# Reshaping a helical minibinder against a plant SUI1 homolog

The target is a protein translation factor SUI1 homolog from green plants: MSDLSAQTPSAFDPFADANAGDSGAGAKDYVHVRVQQRNGRKCLTTVQGLKKEFSYNKILKDLKKEFCCNGTVVQDPELGQVIQLQGDQRKNVSTFLIQAGIVKKEYIKIHGF

The starting design is a minibinder of 84 residues: SIYSKKEIRRLIRLLRKEAKYLRKELKRQLKKRGEISEELRDAFFDLRLYMIWIAQDMNPDEEDYKDMKKLVKKAKKLMKKYFN

Predicted structure:
């Protein structure tokens, strides 16, 4: 882990190329769709690992319109940008990302299924 | 024992510091070994995502503290399992 900004978050990335001299070369990065529950019935779906070239805010806007759900994009020093959606939106998000051509089906991991 | 709102925030802050320490150690081990188990990786992603989520809450409660504590304990246990 070497970086110019303090404690760069890239080390949670299992691809660990933050200190390997980083190849933009083709580590096959999955998009991860996870759900977490809090205080019993609170539920949050997260989408992590989308390519940086995509506008996360536009993707979020489209998801909110299509599925009538609340959400936000957070910037995390460790994980980069993460889309958060209220509720269990795992199927909705994965279907949307595949149909929009944003991620191929074989490169989405849906956790908790 | 009954925790005040201020005490809950302090306890969560302490858990955040512990999580930072564990993450730093995980990074060291990943660099040394070249990989980490999927189970361990998932536990740390769950913990990090949970920390992001509760940081958006102005008034986390005792159940939030207990949930975060459970995630930290799981990460510690898995670190011991794989790196001990």
């Amino acid at each position: 882990m070497s970086d110019l900004s303090a404690q760069t978050p890239s080390a949670f990335d299992p691809f660990a190329d933050a200190n390997a001299g980083d190849s933009g070369a083709g580590a096959k990065d999955y998009v991860h769709v996870r759900v977490q529950q809090r205080n019993g019935r609170k539920c949050l779906t997260t989408v992590q690992g989308l390519k940086k070239e995509f506008s996360y805010n536009k993707i979020l806007k489209d998801l909110k319109k299509e599925f009538c759900c609340n959400g936000t994009v957070v910037q995390d020093p460790e994980l980069g940008q993460v889309i958060q959606l209220q509720g269990d939106q795992r199927k909705n998000v994965s279907t949307f990302l595949i149909q929009a051509g944003i991620v191929k089906k074989e490169y989405i991991k849906i956790h908790g299924f | 024992s009954i925790y005040s709102k201020k005490e809950i925030r302090r306890l969560i802050r302490l858990l955040r510091k512990e999580a930072k320490y564990l993450r730093k150690e995980l990074k060291r081990q990943l660099k040394k070994r070249g990989e980490i188990s999927e189970e361990l990786r998932d536990a740390f992603f769950d913990l990090r995502l949970y920390m992001i989520w509760i940081a958006q809450d102005m008034n986390p409660d005792e159940e939030d503290y207990k949930d975060m504590k459970k995630l930290v304990k799981k990460a510690k246990k898995l670190m011991k399992k794989y790196f001990n």

The binder lays its second helix across the target's strands, where hydrophobic L44, V74, L79 and V82 sit among polar R34, Q36, T46 and Q84. Target R38 lies on one flank, and acidic D76 and E78 on another. The binder's first and third helices reach the edges of this site.

All structures and outcomes here are computed, with a model's interface score standing in for measured binding. Each step applies mutations to the baseline, the best binder so far.

## The central helix and its flanks

The first step changes L to V at position 30 and R to Y at position 41, which only graze target D13 and P14, respectively. The variant comes out behind in the prediction. The model cannot place it reliably, and such faint original contacts do not explain why. The starting design remains the baseline.

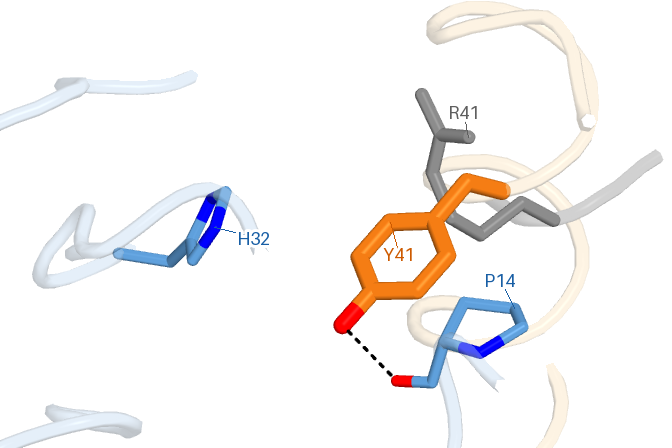
R to Y at position 41 near target P14 and H32, with the old side chain gray, the new one orange and target residues blue. Here and below, any dashes link polar atoms that lie close in one sampled model; some don't hold up in repeat predictions, and the text doesn't count them.

Next come R to K at position 23 and W to L at position 53. The arginine forms a salt bridge with target E78, while the tryptophan rests against target Q36, Q37, R38, C43 and L44. The modelled interface deteriorates sharply, leaving no dependable pose. Lysine keeps the charge, but leucine cannot cover the area of an indole ring, making position 53 the likelier cause.

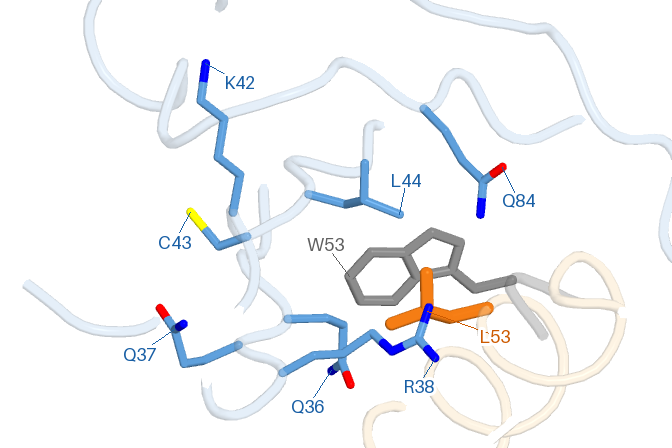
W to L at position 53, among target Q36, Q37, R38, C43 and L44.

Binder L49 lies against target T46 and L79, and binder I54 against target R38. With L to G at position 49 and I to F at position 54, the design is far inferior by the score. Its placement is uncertain. Glycine removes a hydrophobic contact and tends to destabilize helices, while phenylalanine may crowd the arginine.

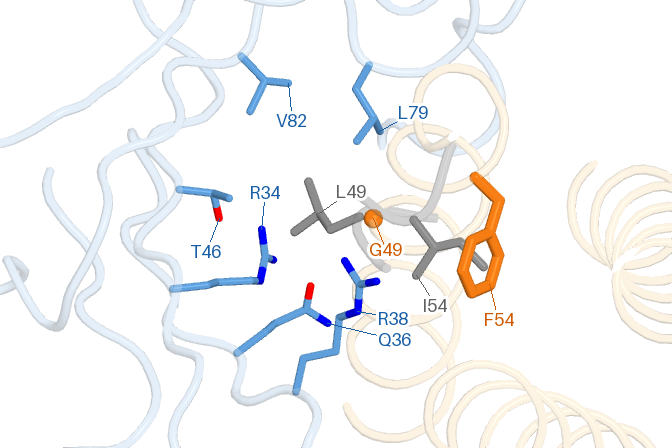
L to G at position 49 and I to F at position 54, overlaid on the earlier pose with target R38, T46 and L79.

Another step pairs L to N at position 30, which brushes target D13, with E to M at position 38, which has a salt bridge to target K109. This comes out well behind in the prediction, with no settled binding mode. Methionine cannot keep the charge pair, and asparagine suits a helix less well than leucine; either could matter.

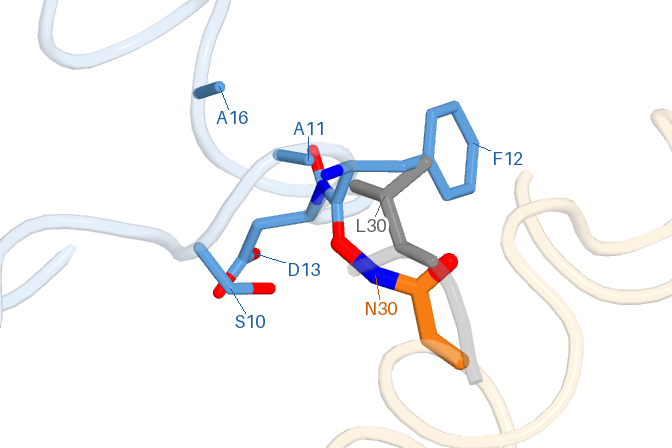
L to N at position 30, near target F12 and D13.

Two neighbors change together: F to D at position 44 and F to Y at position 45. The former has no consistent target contact, whereas the latter leans on target P14, R34 and L79. The modelled interface deteriorates badly, and no trustworthy complex emerges. Both mutations add polarity, which may be costly near a hydrophobic contact.

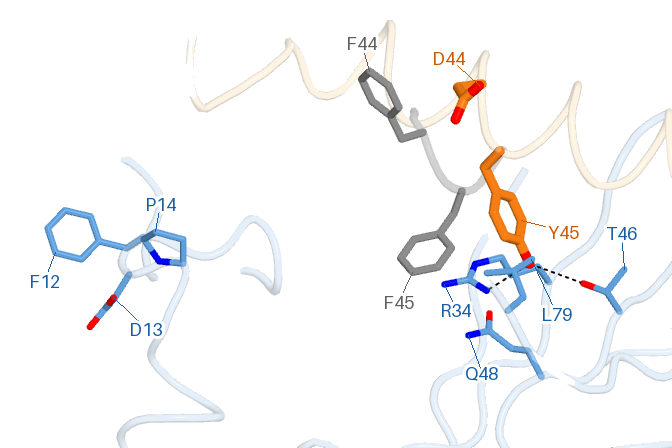
F to D at position 44 and F to Y at position 45, with target P14, R34 and L79.

Three positions then receive glutamate: R to E at position 23, Q to E at position 56 and D to E at position 67. The old residues pair with target E78, hydrogen-bond to target Q84, and skim target R38 and N39, respectively. The result is much inferior by the score and cannot be docked with confidence. Charge reversal at 23 plausibly turns attraction to target E78 into repulsion.

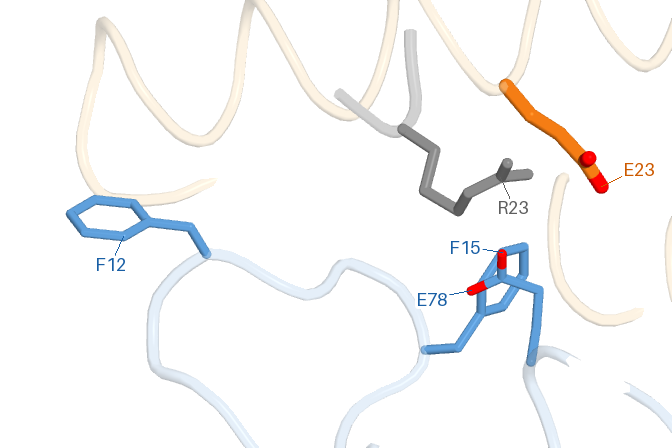
R to E at position 23, beside target F15 and E78.

The next mutations are K to R at position 27, which just reaches target T8, and I to S at position 54, which contacts target R38. The variant falls far behind in the prediction, without a reliable pose. The first swap preserves charge, so suspicion falls on serine, which offers little nonpolar surface to the arginine's long side chain.

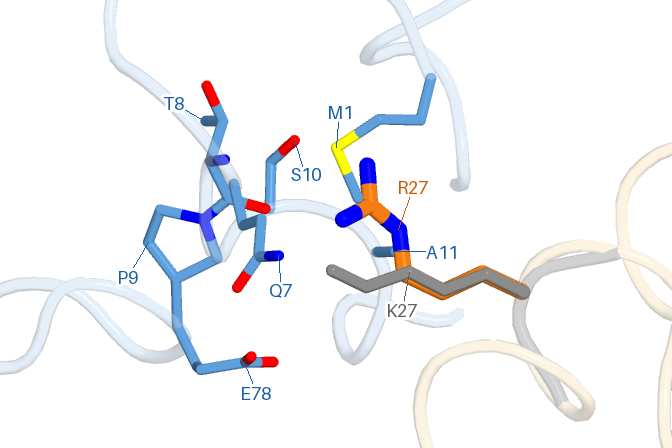
K to R at position 27, overlaid on the earlier pose near target T8 and E78.

Binder R48 makes a salt bridge with target D76 and lies along target E78 and L79; its neighbor L49 meets target T46 and L79. After R to Y at position 48 and L to R at position 49, the modelled interface deteriorates severely. The geometry is unresolved, but the pair probably both removes a useful charge and puts one where hydrophobic packing belongs. The baseline is still the starting design.

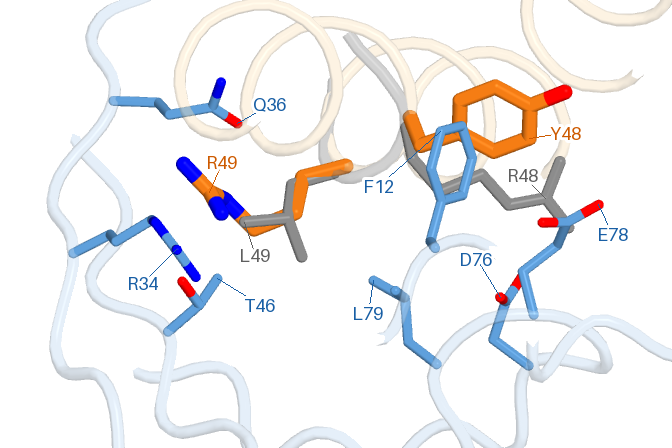
R to Y at position 48 and L to R at position 49, overlaid on the earlier pose with target T46, D76, E78 and L79.

## Around target Q36 and L79

This step makes Y to F at position 50 and L to Y at position 71. The tyrosine touches target Q36 and R38, with a backbone hydrogen bond to Q36, while the leucine has no lasting target contact. The design comes out ahead in the prediction and becomes the baseline.

Binder F50 keeps those contacts, suggesting that the hydroxyl is dispensable, and binder Y71 adds a hydrogen bond to target Q36. Elsewhere, binder R41 settles against target D17, and binder D57 stops packing against target R38. The new bond is a plausible source of the gain, though neither mutation is tested alone.

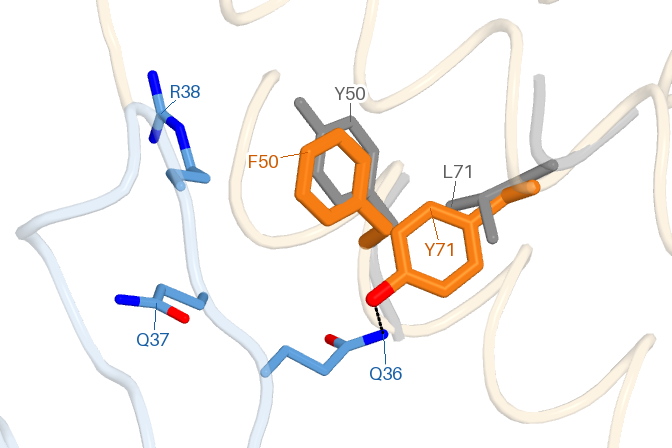
Y to F at position 50 and L to Y at position 71, with target Q36, Q37 and R38.

Tyrosines enter next: E to Y at position 35, F to Y at position 45 and L to Y at position 49. The glutamate has no regular target partner, the phenylalanine touches target F15, R34 and L79, and the leucine touches target T46, L79 and V82. This design is far inferior by the score, and its pose is unreliable. Large, hydroxyl-bearing rings may fit poorly around target L79.

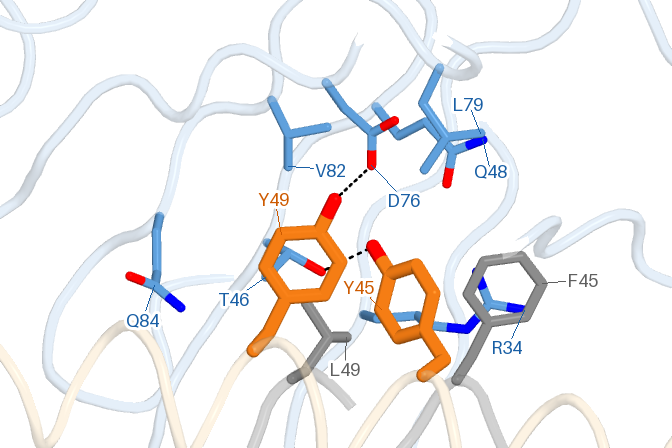
F to Y at position 45 and L to Y at position 49, with target R34, T46, L79 and V82.

The following step combines L to I at position 26, F to V at position 45 and K to R at position 70. The leucine contacts target P14, the phenylalanine contacts target F15, R34 and L79, and the lysine makes no steady contact. The modelled interface improves greatly, and all three mutations join the baseline.

Binder V45 still meets target R34 and L79, binder I26 grazes target F15, and binder R70 finds no partner. Binder R41 loses its packing on target D17. A compact hydrophobic residue at 45 may let the helix seat better, but the contacts alone neither explain the gain nor assign it to one mutation.

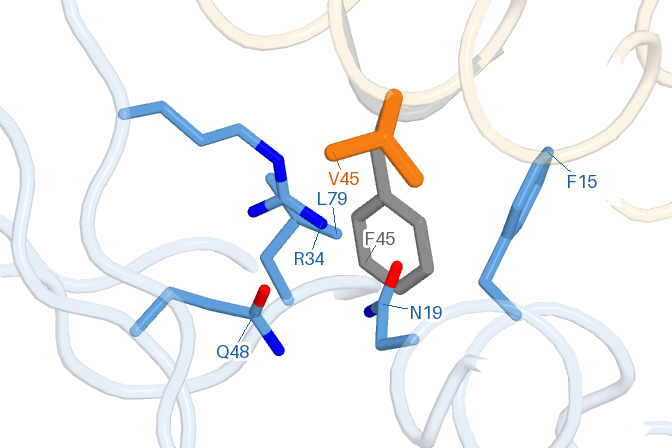
F to V at position 45, with target F15, R34 and L79.

## The target's loops and the ends of the central helix

Binder R41 now lightly touches target D17 and N19, and binder F50 rests on target Q36 and R38. With R to V at position 41 and F to Q at position 50, the variant comes out far behind in the prediction. The pose moves, and binder V41 has no stable contact. Binder Q50 hydrogen-bonds to target Q36, but binder Y71 no longer does. A polar bond seems a poor substitute for the ring's packing.

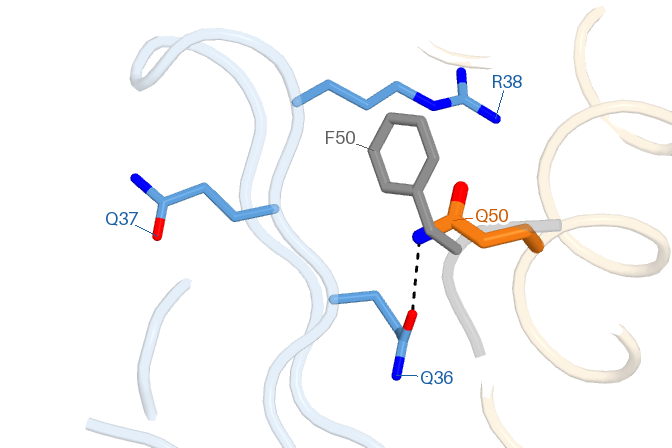
F to Q at position 50, beside target Q36, Q37 and R38.

Next are R to N at position 41, again near target D17 and N19, and D to P at position 64, which has a salt bridge to target R38. The modelled interface deteriorates markedly. In the shifted pose, binder N41 has no consistent partner and binder P64 only brushes target R38. Losing that charge pair is a likely cost, and proline may also disturb the third helix.

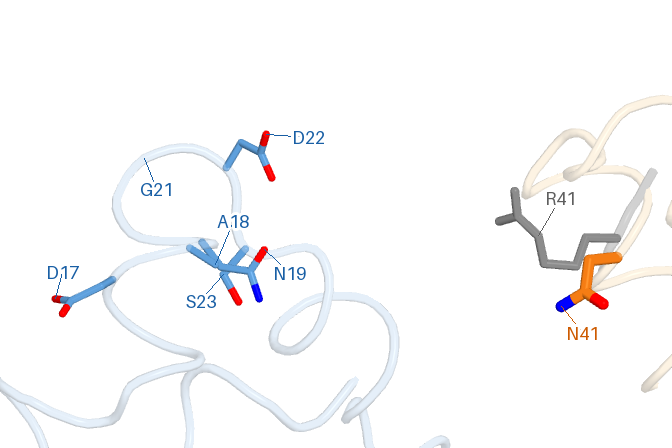
R to N at position 41, near target D17, A18 and N19.

One step joins R to G at position 48, E to P at position 63 and D to R at position 67. The arginine pairs with target D76, the glutamate leans on target N39, and the aspartate hydrogen-bonds to the backbone of that same asparagine. The design is greatly inferior by the score, with no convincing pose. Glycine forfeits a salt bridge, and the new arginine may repel target R38.

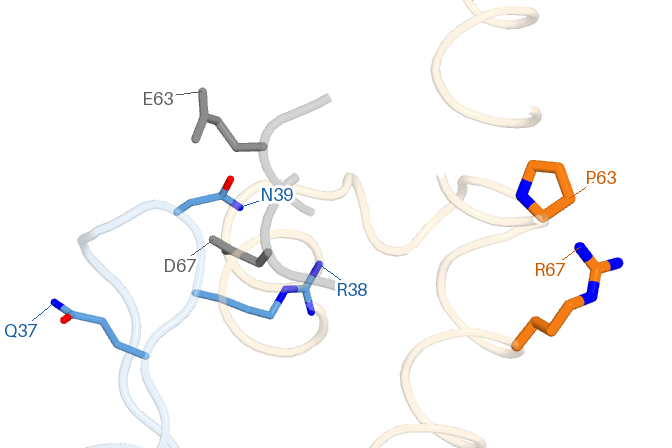
E to P at position 63 and D to R at position 67, overlaid on the earlier pose with target R38 and N39.

## Target R34 and the surrounding surface

Here the mutations are D to N at position 42, which makes glancing contact with target R34 and H111, and A to V at position 75, which has no steady target contact. The variant is superior by the score and takes over as the baseline.

Binder N42 hydrogen-bonds to target R34, and binder R48 gains packing against target E78. The neutral amide may be better placed than the carboxylate. Binder V75 remains off the interface, although it could contribute through the binder's own fold.

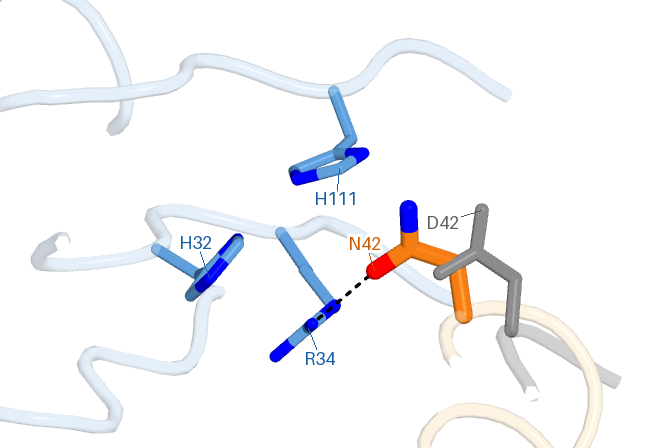
D to N at position 42, with target H32, R34 and H111.

A further step makes R to Y at position 41, N to W at position 42 and W to I at position 53. The arginine now pairs with target D13 and touches target F15, the asparagine bonds to target R34, and the tryptophan spans target Q36, Q37, R38, C43 and L44. The design lands far behind in the prediction.

The binder shifts, leaving its Y41 grazing target Q48 and L79, its W42 against target H32, R34 and H111, and its I53 against only target L44 and Q84. The new packing apparently cannot replace the lost polar bonds and broad indole contact.

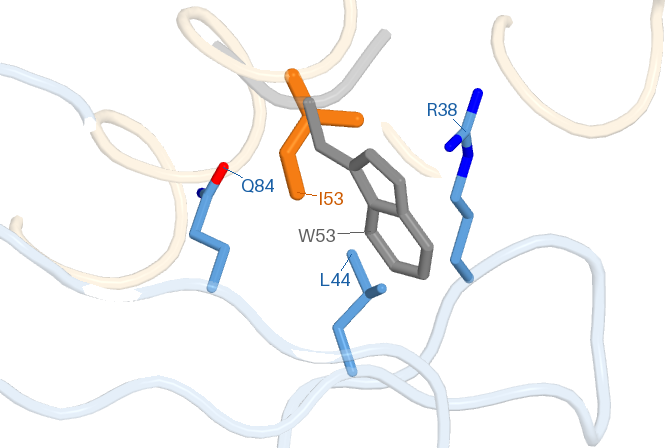
W to I at position 53, with the old binder overlaid on the new pose near target R38, L44 and Q84.

Binder K27 by now touches target F15 and forms a salt bridge with target D17, while binder I54 still meets target R38. With K to R at position 27 and I to V at position 54, the design is about level by the score, so the baseline stays. Both replacements keep their contacts, and binder K31 gains one with target A18. This supports the inference that serine at 54 caused the earlier loss, though the baseline has since changed.

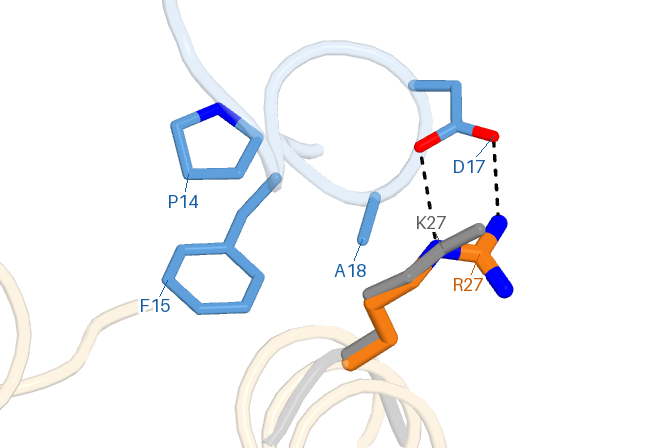
K to R at position 27, with target F15 and D17.

Binder V45 sits against target P14, R34 and L79, and binder R48 forms salt bridges with target D76 and E78. On changing V to Q at position 45 and R to D at position 48, the modelled interface deteriorates steeply. No credible pose remains. Aspartate would face two like charges, and glutamine would bring a polar group into a hydrophobic contact.

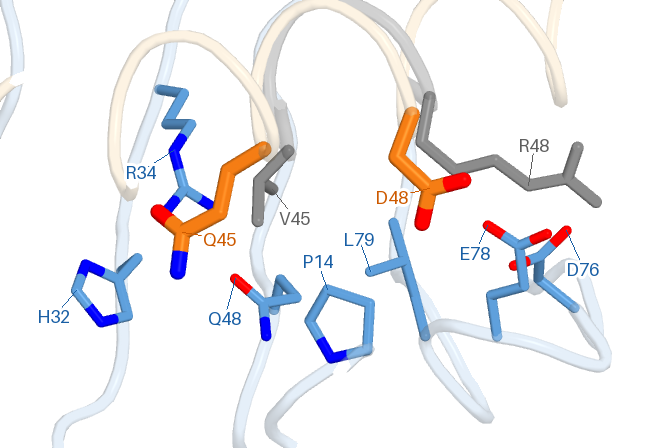
V to Q at position 45 and R to D at position 48, overlaid on the earlier pose with target R34, D76, E78 and L79.

## What the target favors

The best design overall is: SIYSKKEIRRLIRLLRKEAKYLRKEIKRQLKKRGEISEELRNAFVDLRLFMIWIAQDMNPDEEDYKDMKRYVKKVKKLMKKYFN

It carries I26, N42, V45, F50, R70, Y71 and V75. It comes out far ahead of the start in the prediction, and its interface is modelled with confidence.

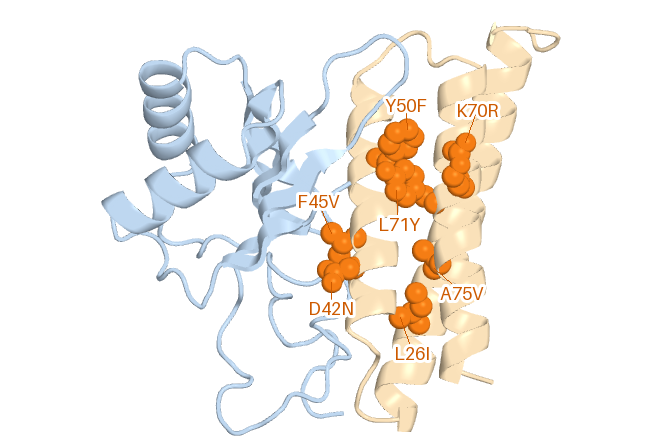
The whole final complex, with the target pale blue, the binder pale orange and side chains that differ from the start as orange spheres.

Because mutations always come in groups, preferences at single positions are inferences. The predictions favor a hydrophobic face on the binder's second helix: compact V45 and L49 against target L79, an aromatic ring at 50 against target Q36 and R38, and broad W53 reaching target C43 and L44. At binder position 54, isoleucine or valine serves.

Around this face, they favor complementary charges. Binder R23 and R48 meet the target's acidic D76 and E78 patch, binder R41 and a basic residue at 27 meet target D13 and D17, and binder D57 and D64 meet target R38. Binder N42, Q56 and Y71 supply hydrogen bonds to target R34, Q84 and Q36, respectively.

On the binder, the predictions argue against acidic residues at 23 or 48, tyrosine or glutamine at 45, glycine or bulky polar residues at 49, smaller side chains at 53, and proline at 63 or 64.